The starting design was a 63-residue minibinder, one strand followed by two helices, set against a SAR1 family GTPase from Giardia intestinalis.

Target sequence: MHLIKLGIFGAVHSGKSTIAEFYTELTKRDDKGNLPQYVPTVGLRILESEKRLTDESGSQVDVSLQIWDASGDPAYEFAYNRIAEQLDGLIIVVPSTELNIDKYVRRYYDLITPNTKFSSGAGIGFILVFVHYNGKIAGRDVFLEDRTLATIPVIKTSMDAEPSRISTAIDDFVHKCHLAKASADNDLLVLN

Starting design: MRVRAIFFTPEEVKEIKKIQKKMRKAEKEGDKKELRKAKKRYRKFEDKFDRELKEILEWFKKR

This is the structural model for those sequences.
């Protein structure tokens, strides 16, 4: 079973932590009906889950998943690059109220990626952007206009209206990271 | 389900933000002495984060 590490980043109130909790099933109440205990001023949470993914051929793959949920508080921005050194993939969450999505994504990209695999041409393929709605998804598909970021996929998401869109997007992304990691491991075995 | 976390206290967060503001001001004004001084104070928070991150990574290795 391969371990896949995804980082999730975004401003305070972007919805990123809710997405992470939903996908890892952390929001389920315990036997007494309590939600997980709140930890004030959390800067980084690492949420673990096990996932079974189905590829295009119908084959199933089990992965061990970590979601590295980085605080949107500016005090923790120094840590984003350190966190990214540990990751297989990045998710940047943009609130749907954001007026300039390109500027928002560029800012997070510049905080996270310097001197990591994600700043390379191939590594940018392991970055995903959500534009997250509180309610019904609206408008046309979004593409980043920034030339260096234009290949980054942008998916409109809504926990309230279409939670399955989040699950599908992250499942596909985890699978992409898994395939790349499995391919790299196989190349190491072939080398002398 | 396991959750691991790194956090600073509210007082530490306040100090970090104060230092960040001083660093931005020193950079804008080209004040290299004040920038070096602010970065030195900032390093203790960076070191705390790096130490706790290392401990978490070692924990995952050992289980």
């Amino acid at each position: 079973m391969h371990l896949i590490k995804l980082g999730i980043f975004g401003a305070v109130h972007s919805g990123k932590s809710t997405i992470a909790e939903f996908y890892t099933e952390l929001t389920k109440r315990d036997d007494k009906g309590n939600l997980p205990q709140y930890v004030p001023t959390v800067g980084l949470r690492i949420l673990e889950s096990e996932k079974r993914l189905t590829d295009e051929s119908g084959s199933q793959v089990d992965v061990s998943l970590q979601i590295w949920d980085a605080s949107g508080d500016p005090a923790y921005e120094f840590a984003y690059n350190r966190i990214a050194e540990q990751l297989d993939g990045l998710i940047i969450v943009v609130p749907s109220t954001e007026l300039n999505i390109d500027k928002y994504v560029r800012r997070y990209y510049d905080l996270i990626t310097p001197n990591t695999k994600f700043s390379s041409g191939a590594g940018i393929g392991f970055i995903l952007v959500f534009v997250h709605y509180n309610g019904k998804i609206a408008g046309r598909d979004v593409f980043l206009e920034d030339r260096t970021l234009a290949t980054i996929p942008v998916i409109k998401t809504s926990m309230d209206a279409e939670p399955s869109r989040i699950s599908t997007a992250i499942d596909d992304f985890v699978h992409k990271c898994h395939l790349a990691k499995a391919s790299a491991d196989n190349d190491l075995l072939v080398l002398n | 389900m396991r959750v691991r976390a790194i956090f600073f206290t509210p007082e530490e967060v306040k100090e970090i933000k104060k230092i960040q503001k001083k660093m931005r001001k020193a950079e804008k004004e080209g004040d290299k002495k004040e920038l070096r001084k602010a970065k030195k104070r900032y390093r203790k928070f960076e070191d705390k984060f790096d130490r706790e991150l290392k401990e978490i990574l070692e924990w995952f290795k050992k289980r």

The binder's strand paired with a target strand through backbone hydrogen bonds to G43, L44, I46 and E48. Its first helix lay against the target's D73–A75 loop, while its second covered a largely hydrophobic surface including the target's W68, F78 and I83, and formed salt bridges with the target's R82. All structures and effects on binding described here were computed, not measured. Each design was compared with the reference, the best design up to that point.

## Design 1: positions 1 and 8

M1->I/F8->W was predicted to be damaging. I1 gained contact with the target's L26. W8 still lay against the target's Y76 and F78, but its backbone hydrogen bond moved from Y76 to T41. The larger ring may have shifted the binder's loop, though the contacts gave no clear cause.

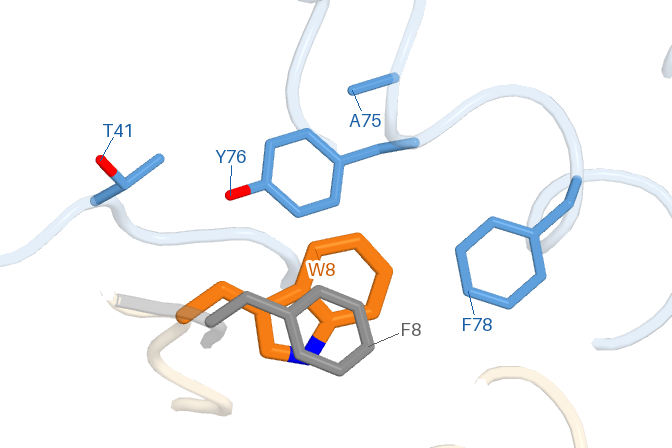
F8->W beside the target's T41, Y76 and F78, with the old side chain in gray, the new one in orange and target residues in blue. Throughout, dashed lines are the polar contacts of just the one model drawn; the text goes by what most predictions agree on, which may be fewer bonds.

## Design 2: positions 8 and 49

With F8->A/F49->L, predicted affinity decreased sharply. The binder's F49 had touched five target residues, L44, F78, A79, R82 and I83, whereas leucine reached only F78 and R82. A8 lost the hydrogen bond to the target's Y76. The binder's F7 left the target's V42 for the vacated surface, suggesting that removing both rings disturbed the whole arrangement.

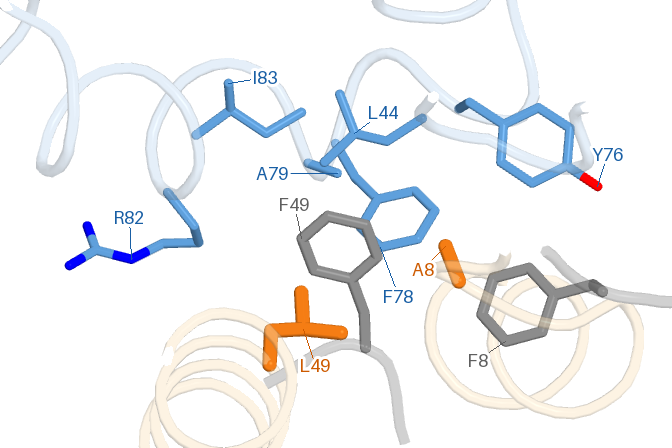
F49->L and F8->A among the target's L44, Y76, F78, A79, R82 and I83.

## Design 3: positions 42, 60 and 63

Y42->I/F60->L/R63->W lowered predicted affinity. I42 no longer reached the target's F78, L60 only grazed the target's I46, E48 and Q66, and W63 gave up the salt bridge to E48. Any of these losses could have contributed.

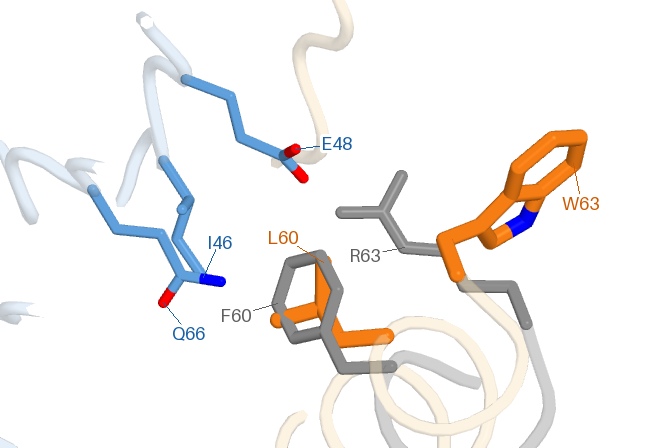
F60->L and R63->W near the target's I46, E48 and Q66.

## Design 4: positions 16 and 46

I16->E/E46->D was predicted to be severely damaging, and no reliable binding pose emerged. I16 had rested on the target's A75, a nonpolar contact poorly suited to a carboxylate. E46 had reached the target's F78 and R82, which the shorter aspartate might struggle to do. Without a pose, both explanations remained guesses.

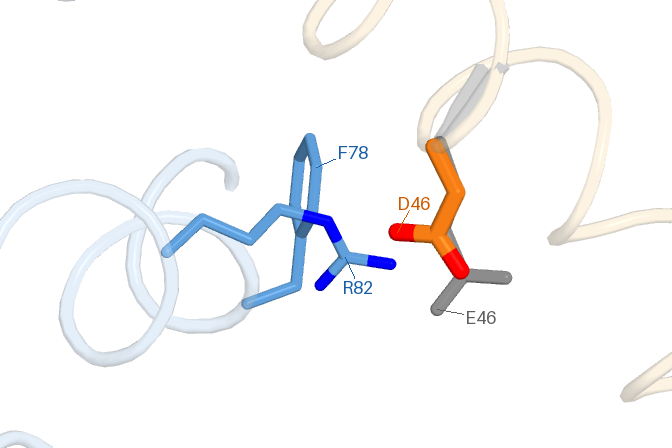
E46->D, laid onto the earlier design's pose, with the target's F78 and R82.

## Design 5: positions 20 and 50

Predicted affinity fell steeply with Q20->F/D50->L. F20 touched the target's A75 but could not supply glutamine's hydrogen bond to the P74 backbone. L50 stayed against the target's R82 without the salt bridge. The binder's F7 and F8 also lost interactions, so the bulkier residues may have altered how it sat.

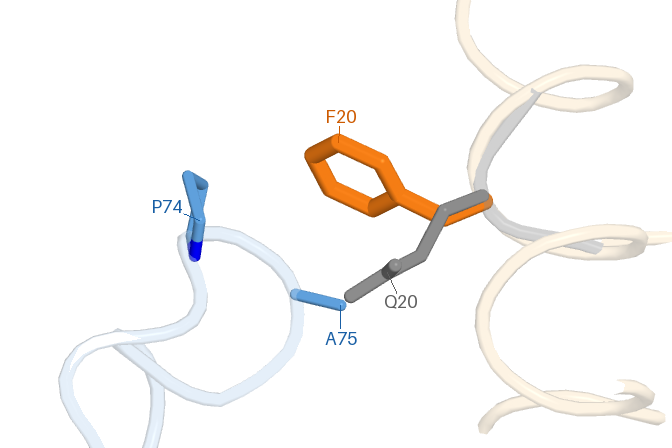
Q20->F beside the target's P74 and A75, with the old binder laid onto the new pose.

## Design 6: positions 1, 8 and 42

M1->V/F8->Y/Y42->F was predicted to be advantageous and became the reference. Y8 preserved the old contacts with the target's Y76 and F78, F42 stayed on F78, and V1 made only glancing contacts. The binder's R2 gained a salt bridge to the target's E48, and its V3 met the target's R45. Both gains had also appeared in design 1, however, so they did not fully explain the improvement.

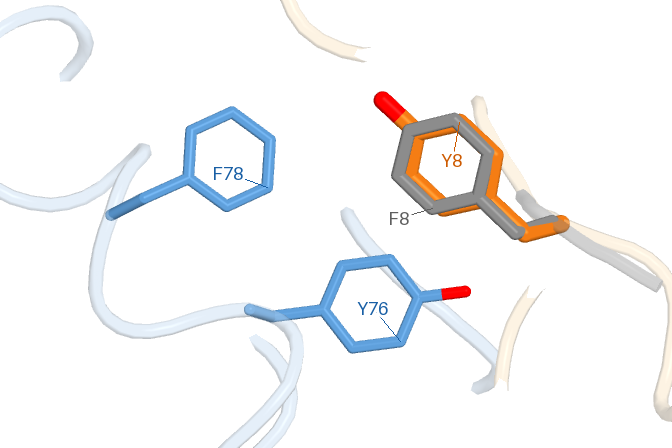
F8->Y against the target's Y76 and F78.

## Design 7: positions 46 and 49

E46->Q/F49->W was predicted to be tolerated, leaving the reference in place. Q46 lay against the target's F78 and R82 without a salt bridge. W49 kept the target's L44, F78, A79 and I83, and exchanged R82 for G43 and Y76. This hydrophobic patch apparently had room for a larger ring.

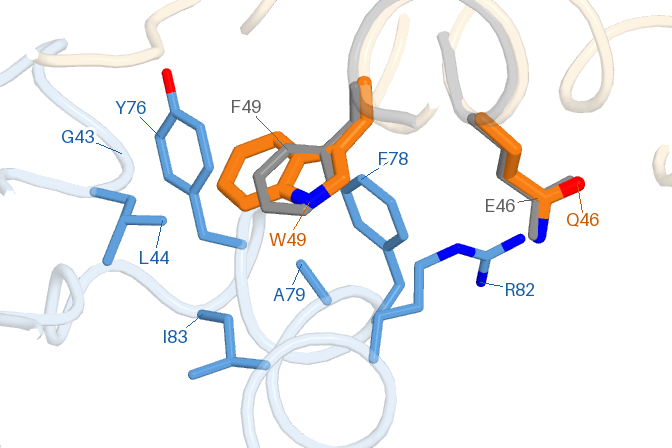
F49->W and E46->Q among the target's G43, L44, Y76, F78, A79, R82 and I83.

## Design 8: positions 17, 46 and 50

Predicted affinity held steady with K17->R/E46->L/D50->N. R17 retained the salt bridge to the target's D73 and the contact with A75. Both salt bridges to the target's R82 disappeared, although L46 lay against F78 and R82. Either those charge pairs contributed little or the other changes compensated.

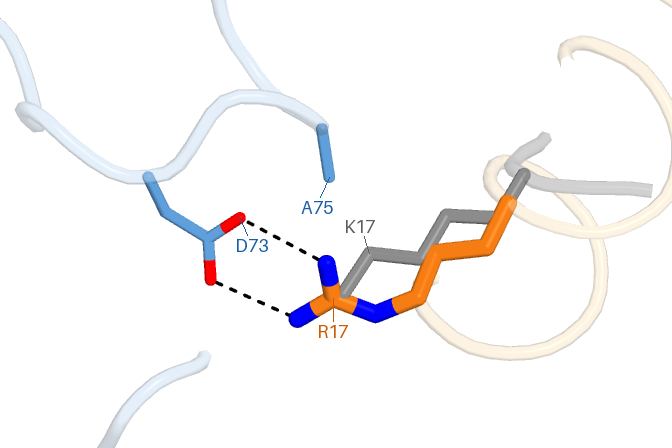
K17->R beside the target's D73 and A75.

## Design 9: positions 5, 7 and 8

A5->V/F7->L/Y8->K decreased predicted affinity. V5 kept alanine's contact with the target's R45, but L7 only brushed V42, where phenylalanine had packed. K8 stayed near the target's Y76 but lost F78, and its backbone hydrogen bond switched to V42. Losing the ring beside two target aromatics was a plausible cost.

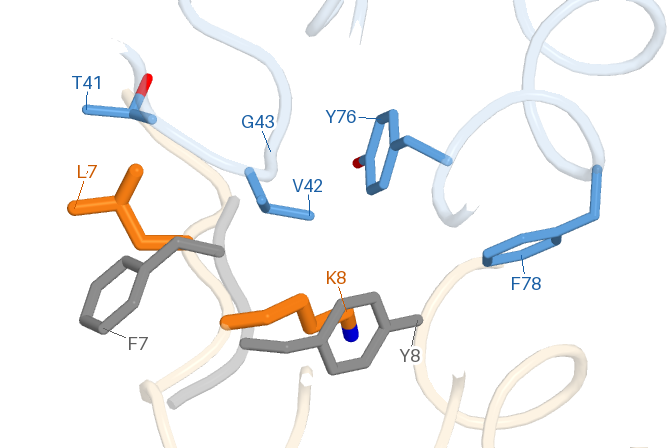
Y8->K and F7->L near the target's T41, V42, G43, Y76 and F78.

## Design 10: positions 46 and 60

E46->W/F60->Y made little difference to predicted affinity. W46 replaced a salt bridge with packing against the target's R82 and kept F78. Y60 remained on the target's I46 and E48, reached Q66 and added a hydrogen bond to E48, all without a net gain.

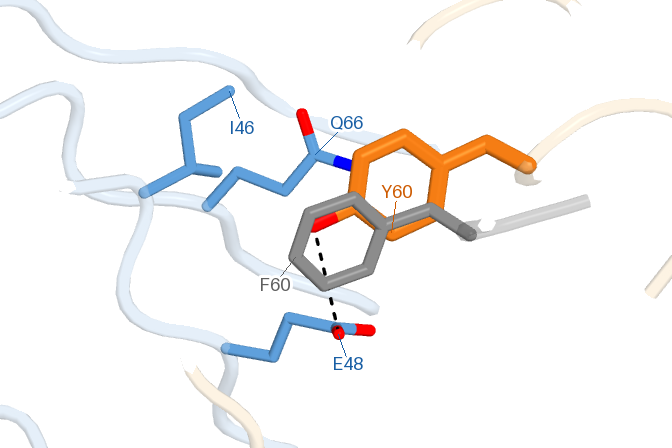
F60->Y with the target's I46, E48 and Q66.

## Design 11: positions 4 and 5

R4->F/A5->V was predicted to be neutral. F4 kept the backbone hydrogen bond to the target's I46 and added side-chain contact, while V5 stayed on R45. The binder's R2 lost its salt bridge to the target's E48. Strand pairing uses main-chain atoms, which probably explained the freedom at these positions.

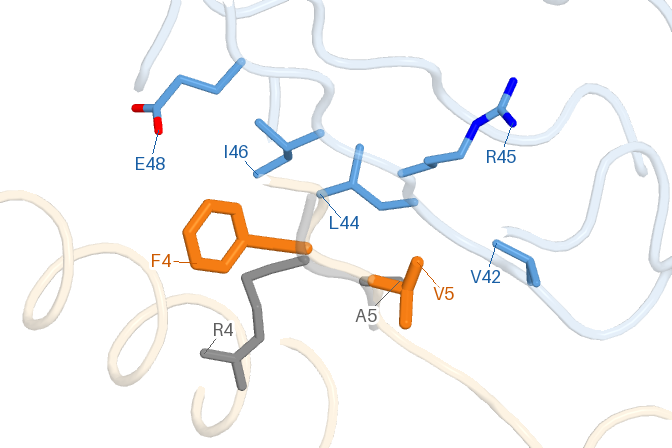
R4->F and A5->V along the target's V42, L44, R45, I46 and E48.

## Design 12: positions 16, 45 and 57

I16->L/F45->M/L57->I left predicted affinity essentially unchanged. L16 extended from the target's A75 to Y76 and F78, and I57 kept W68 while adding Q86. Binder position 45 hardly met the target before or after. These nonpolar exchanges widened the contact without an evident benefit.

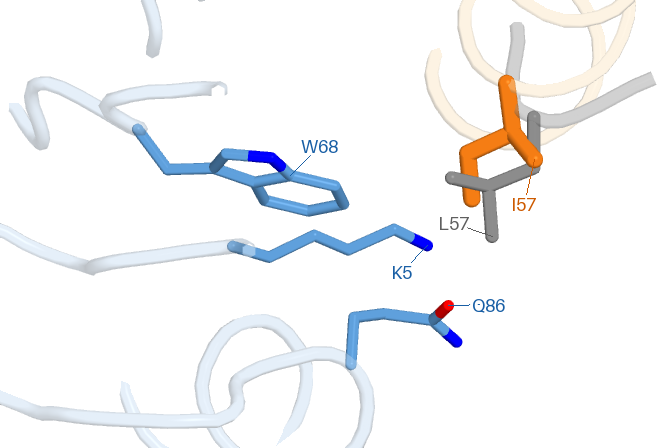
L57->I near the target's K5, W68 and Q86.

## Design 13: positions 42 and 63

F42->I/R63->Q was predicted to be damaging. As in design 3, isoleucine failed to reach the target's F78. Neutral Q63 lost arginine's salt bridges to the target's E48 and E50. Both positions had again changed together, so their effects could not be separated.

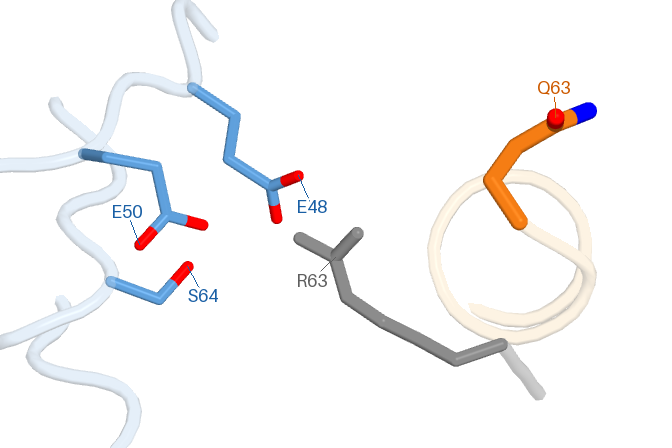
R63->Q near the target's E48, E50 and S64.

## Design 14: positions 8 and 17

Y8->F/K17->R was tolerated in the prediction. F8 made the same contacts with the target's Y76 and F78, and R17 kept the salt bridge to D73 while losing A75. The tyrosine hydroxyl therefore seemed an unlikely source of the gain in design 6.

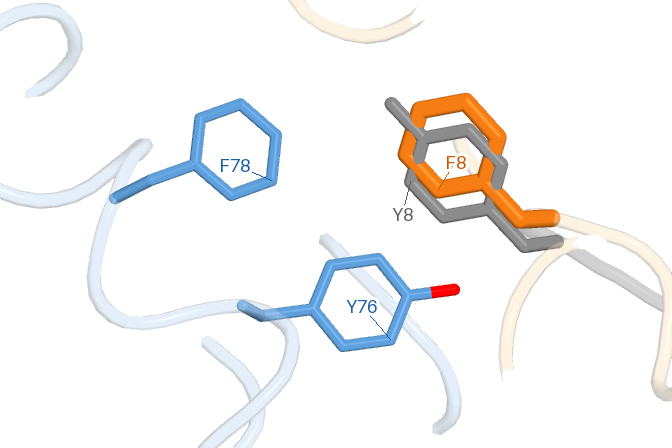
Y8->F against the target's Y76 and F78.

## Design 15: positions 46, 60 and 63

Predicted affinity dropped with E46->K/F60->G/R63->H. K46 placed a positive charge near the target's R82, probably a poorer match than the neutral residues accepted earlier. G60 had no side chain to cover the target's I46 and E48, and H63 lost the salt bridges to E48 and E50. No single cause could be assigned.

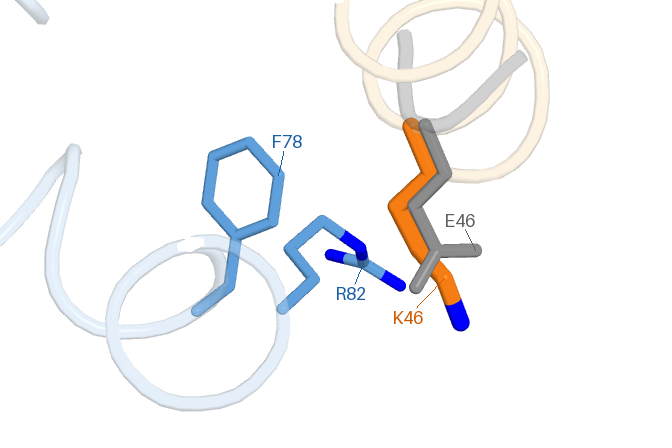
E46->K beside the target's F78 and R82.

## Design 16: positions 6 and 7

I6->V/F7->E increased predicted affinity and was carried forward as the reference. V6 kept the backbone hydrogen bond to the target's L44 and regained two interactions seen in the starting design, a hydrogen bond to G43 and packing on L44. E7 still touched the target's V42, and the binder's V13 reached the target's T41. The strand may have settled more closely, but neither substitution was tested alone.

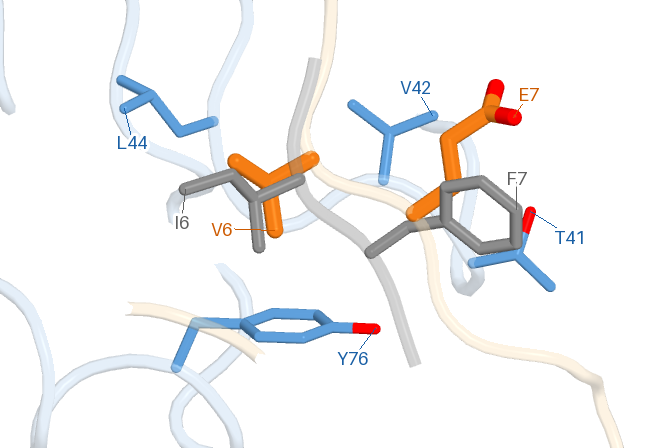
I6->V and F7->E near the target's T41, V42, L44 and Y76.

## Design 17: positions 2, 16 and 20

R2->F/I16->V/Q20->M was predicted to weaken binding. F2 retained backbone pairing with the target's E48 but lost the salt bridge, which the binder's R63 took up. V16 stayed on the target's A75. M20 touched P74 and A75 but lacked glutamine's hydrogen bond to the A75 backbone. Since design 11 had tolerated losing the R2 salt bridge, the changes on the first helix may have mattered more.

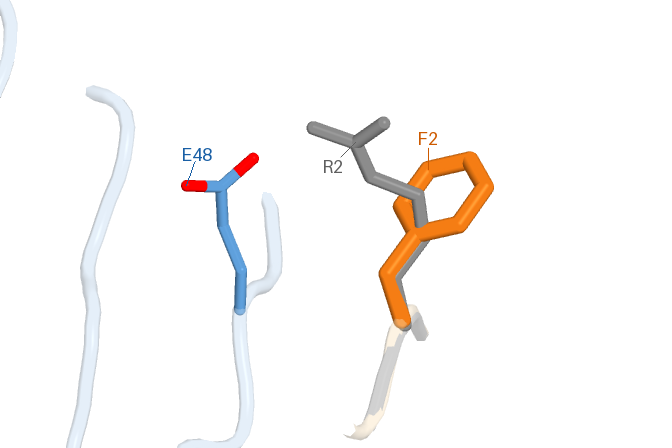
R2->F beside the target's E48.

## Design 18: positions 7, 16 and 42

E7->A/I16->K/F42->A caused a large decrease in predicted affinity. A7 only skimmed the target's V42, and A42 lost F78. K16 brought a charged side chain against the target's nonpolar A75 and F78. The binder's V6 also came off the target's L44 side chain, and its Q20 lost the hydrogen bond to A75, suggesting a broad loosening.

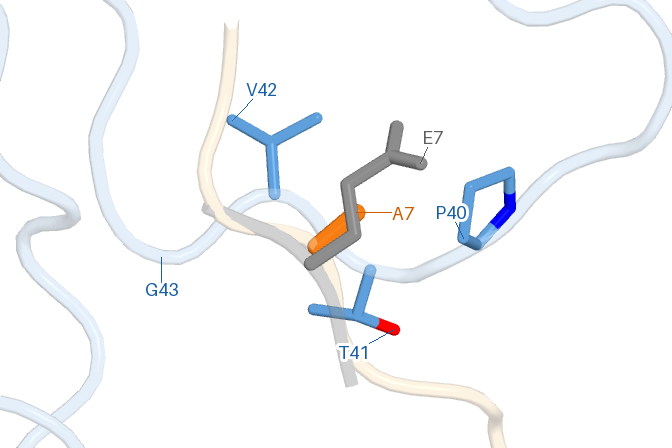
E7->A near the target's P40, T41, V42 and G43.

## The final design and the target's preferences

Design 16 was the best overall, with a confidently modelled interface and higher predicted affinity than the start. It carried M1->V/I6->V/F7->E/F8->Y/Y42->F.

Final design: VRVRAVEYTPEEVKEIKKIQKKMRKAEKEGDKKELRKAKKRFRKFEDKFDRELKEILEWFKKR

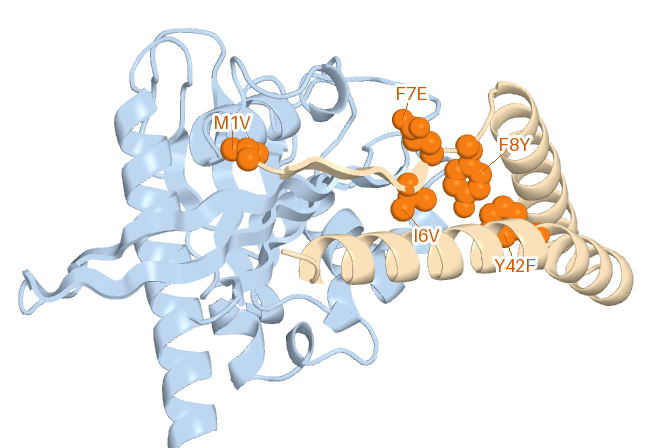
The final complex, with the target in pale blue, the binder in pale orange and side chains that differ from the start as orange spheres.

Because substitutions always came in groups, preferences at single positions were inferences. The predictions favored backbone pairing between binder positions 2, 4 and 6 and the target's G43–E48 strand, with valine at 6 and glutamate at 7 as the best pair tried. They also favored aromatic side chains around the target's hydrophobic surface: phenylalanine or tyrosine at binder positions 8, 42 and 60, and phenylalanine or tryptophan at 49. Binder positions 53 and 57 stayed aliphatic over the target's W68.

Facing the target's D73–A75 loop, the predictions favored isoleucine or leucine at binder position 16, a positive charge at 17 and glutamine at 20. Arginine at binder position 63 suited the target's acidic E48 and E50, although that contact was not steady in the final model. Binder positions 46 and 50 accepted several neutral replacements despite facing the target's R82. The changes to avoid, as predicted, were non-aromatic residues in place of the interface rings, tryptophan at binder position 8, a charge at 16, a hydrophobic residue at 20 and possibly lysine or aspartate at 46.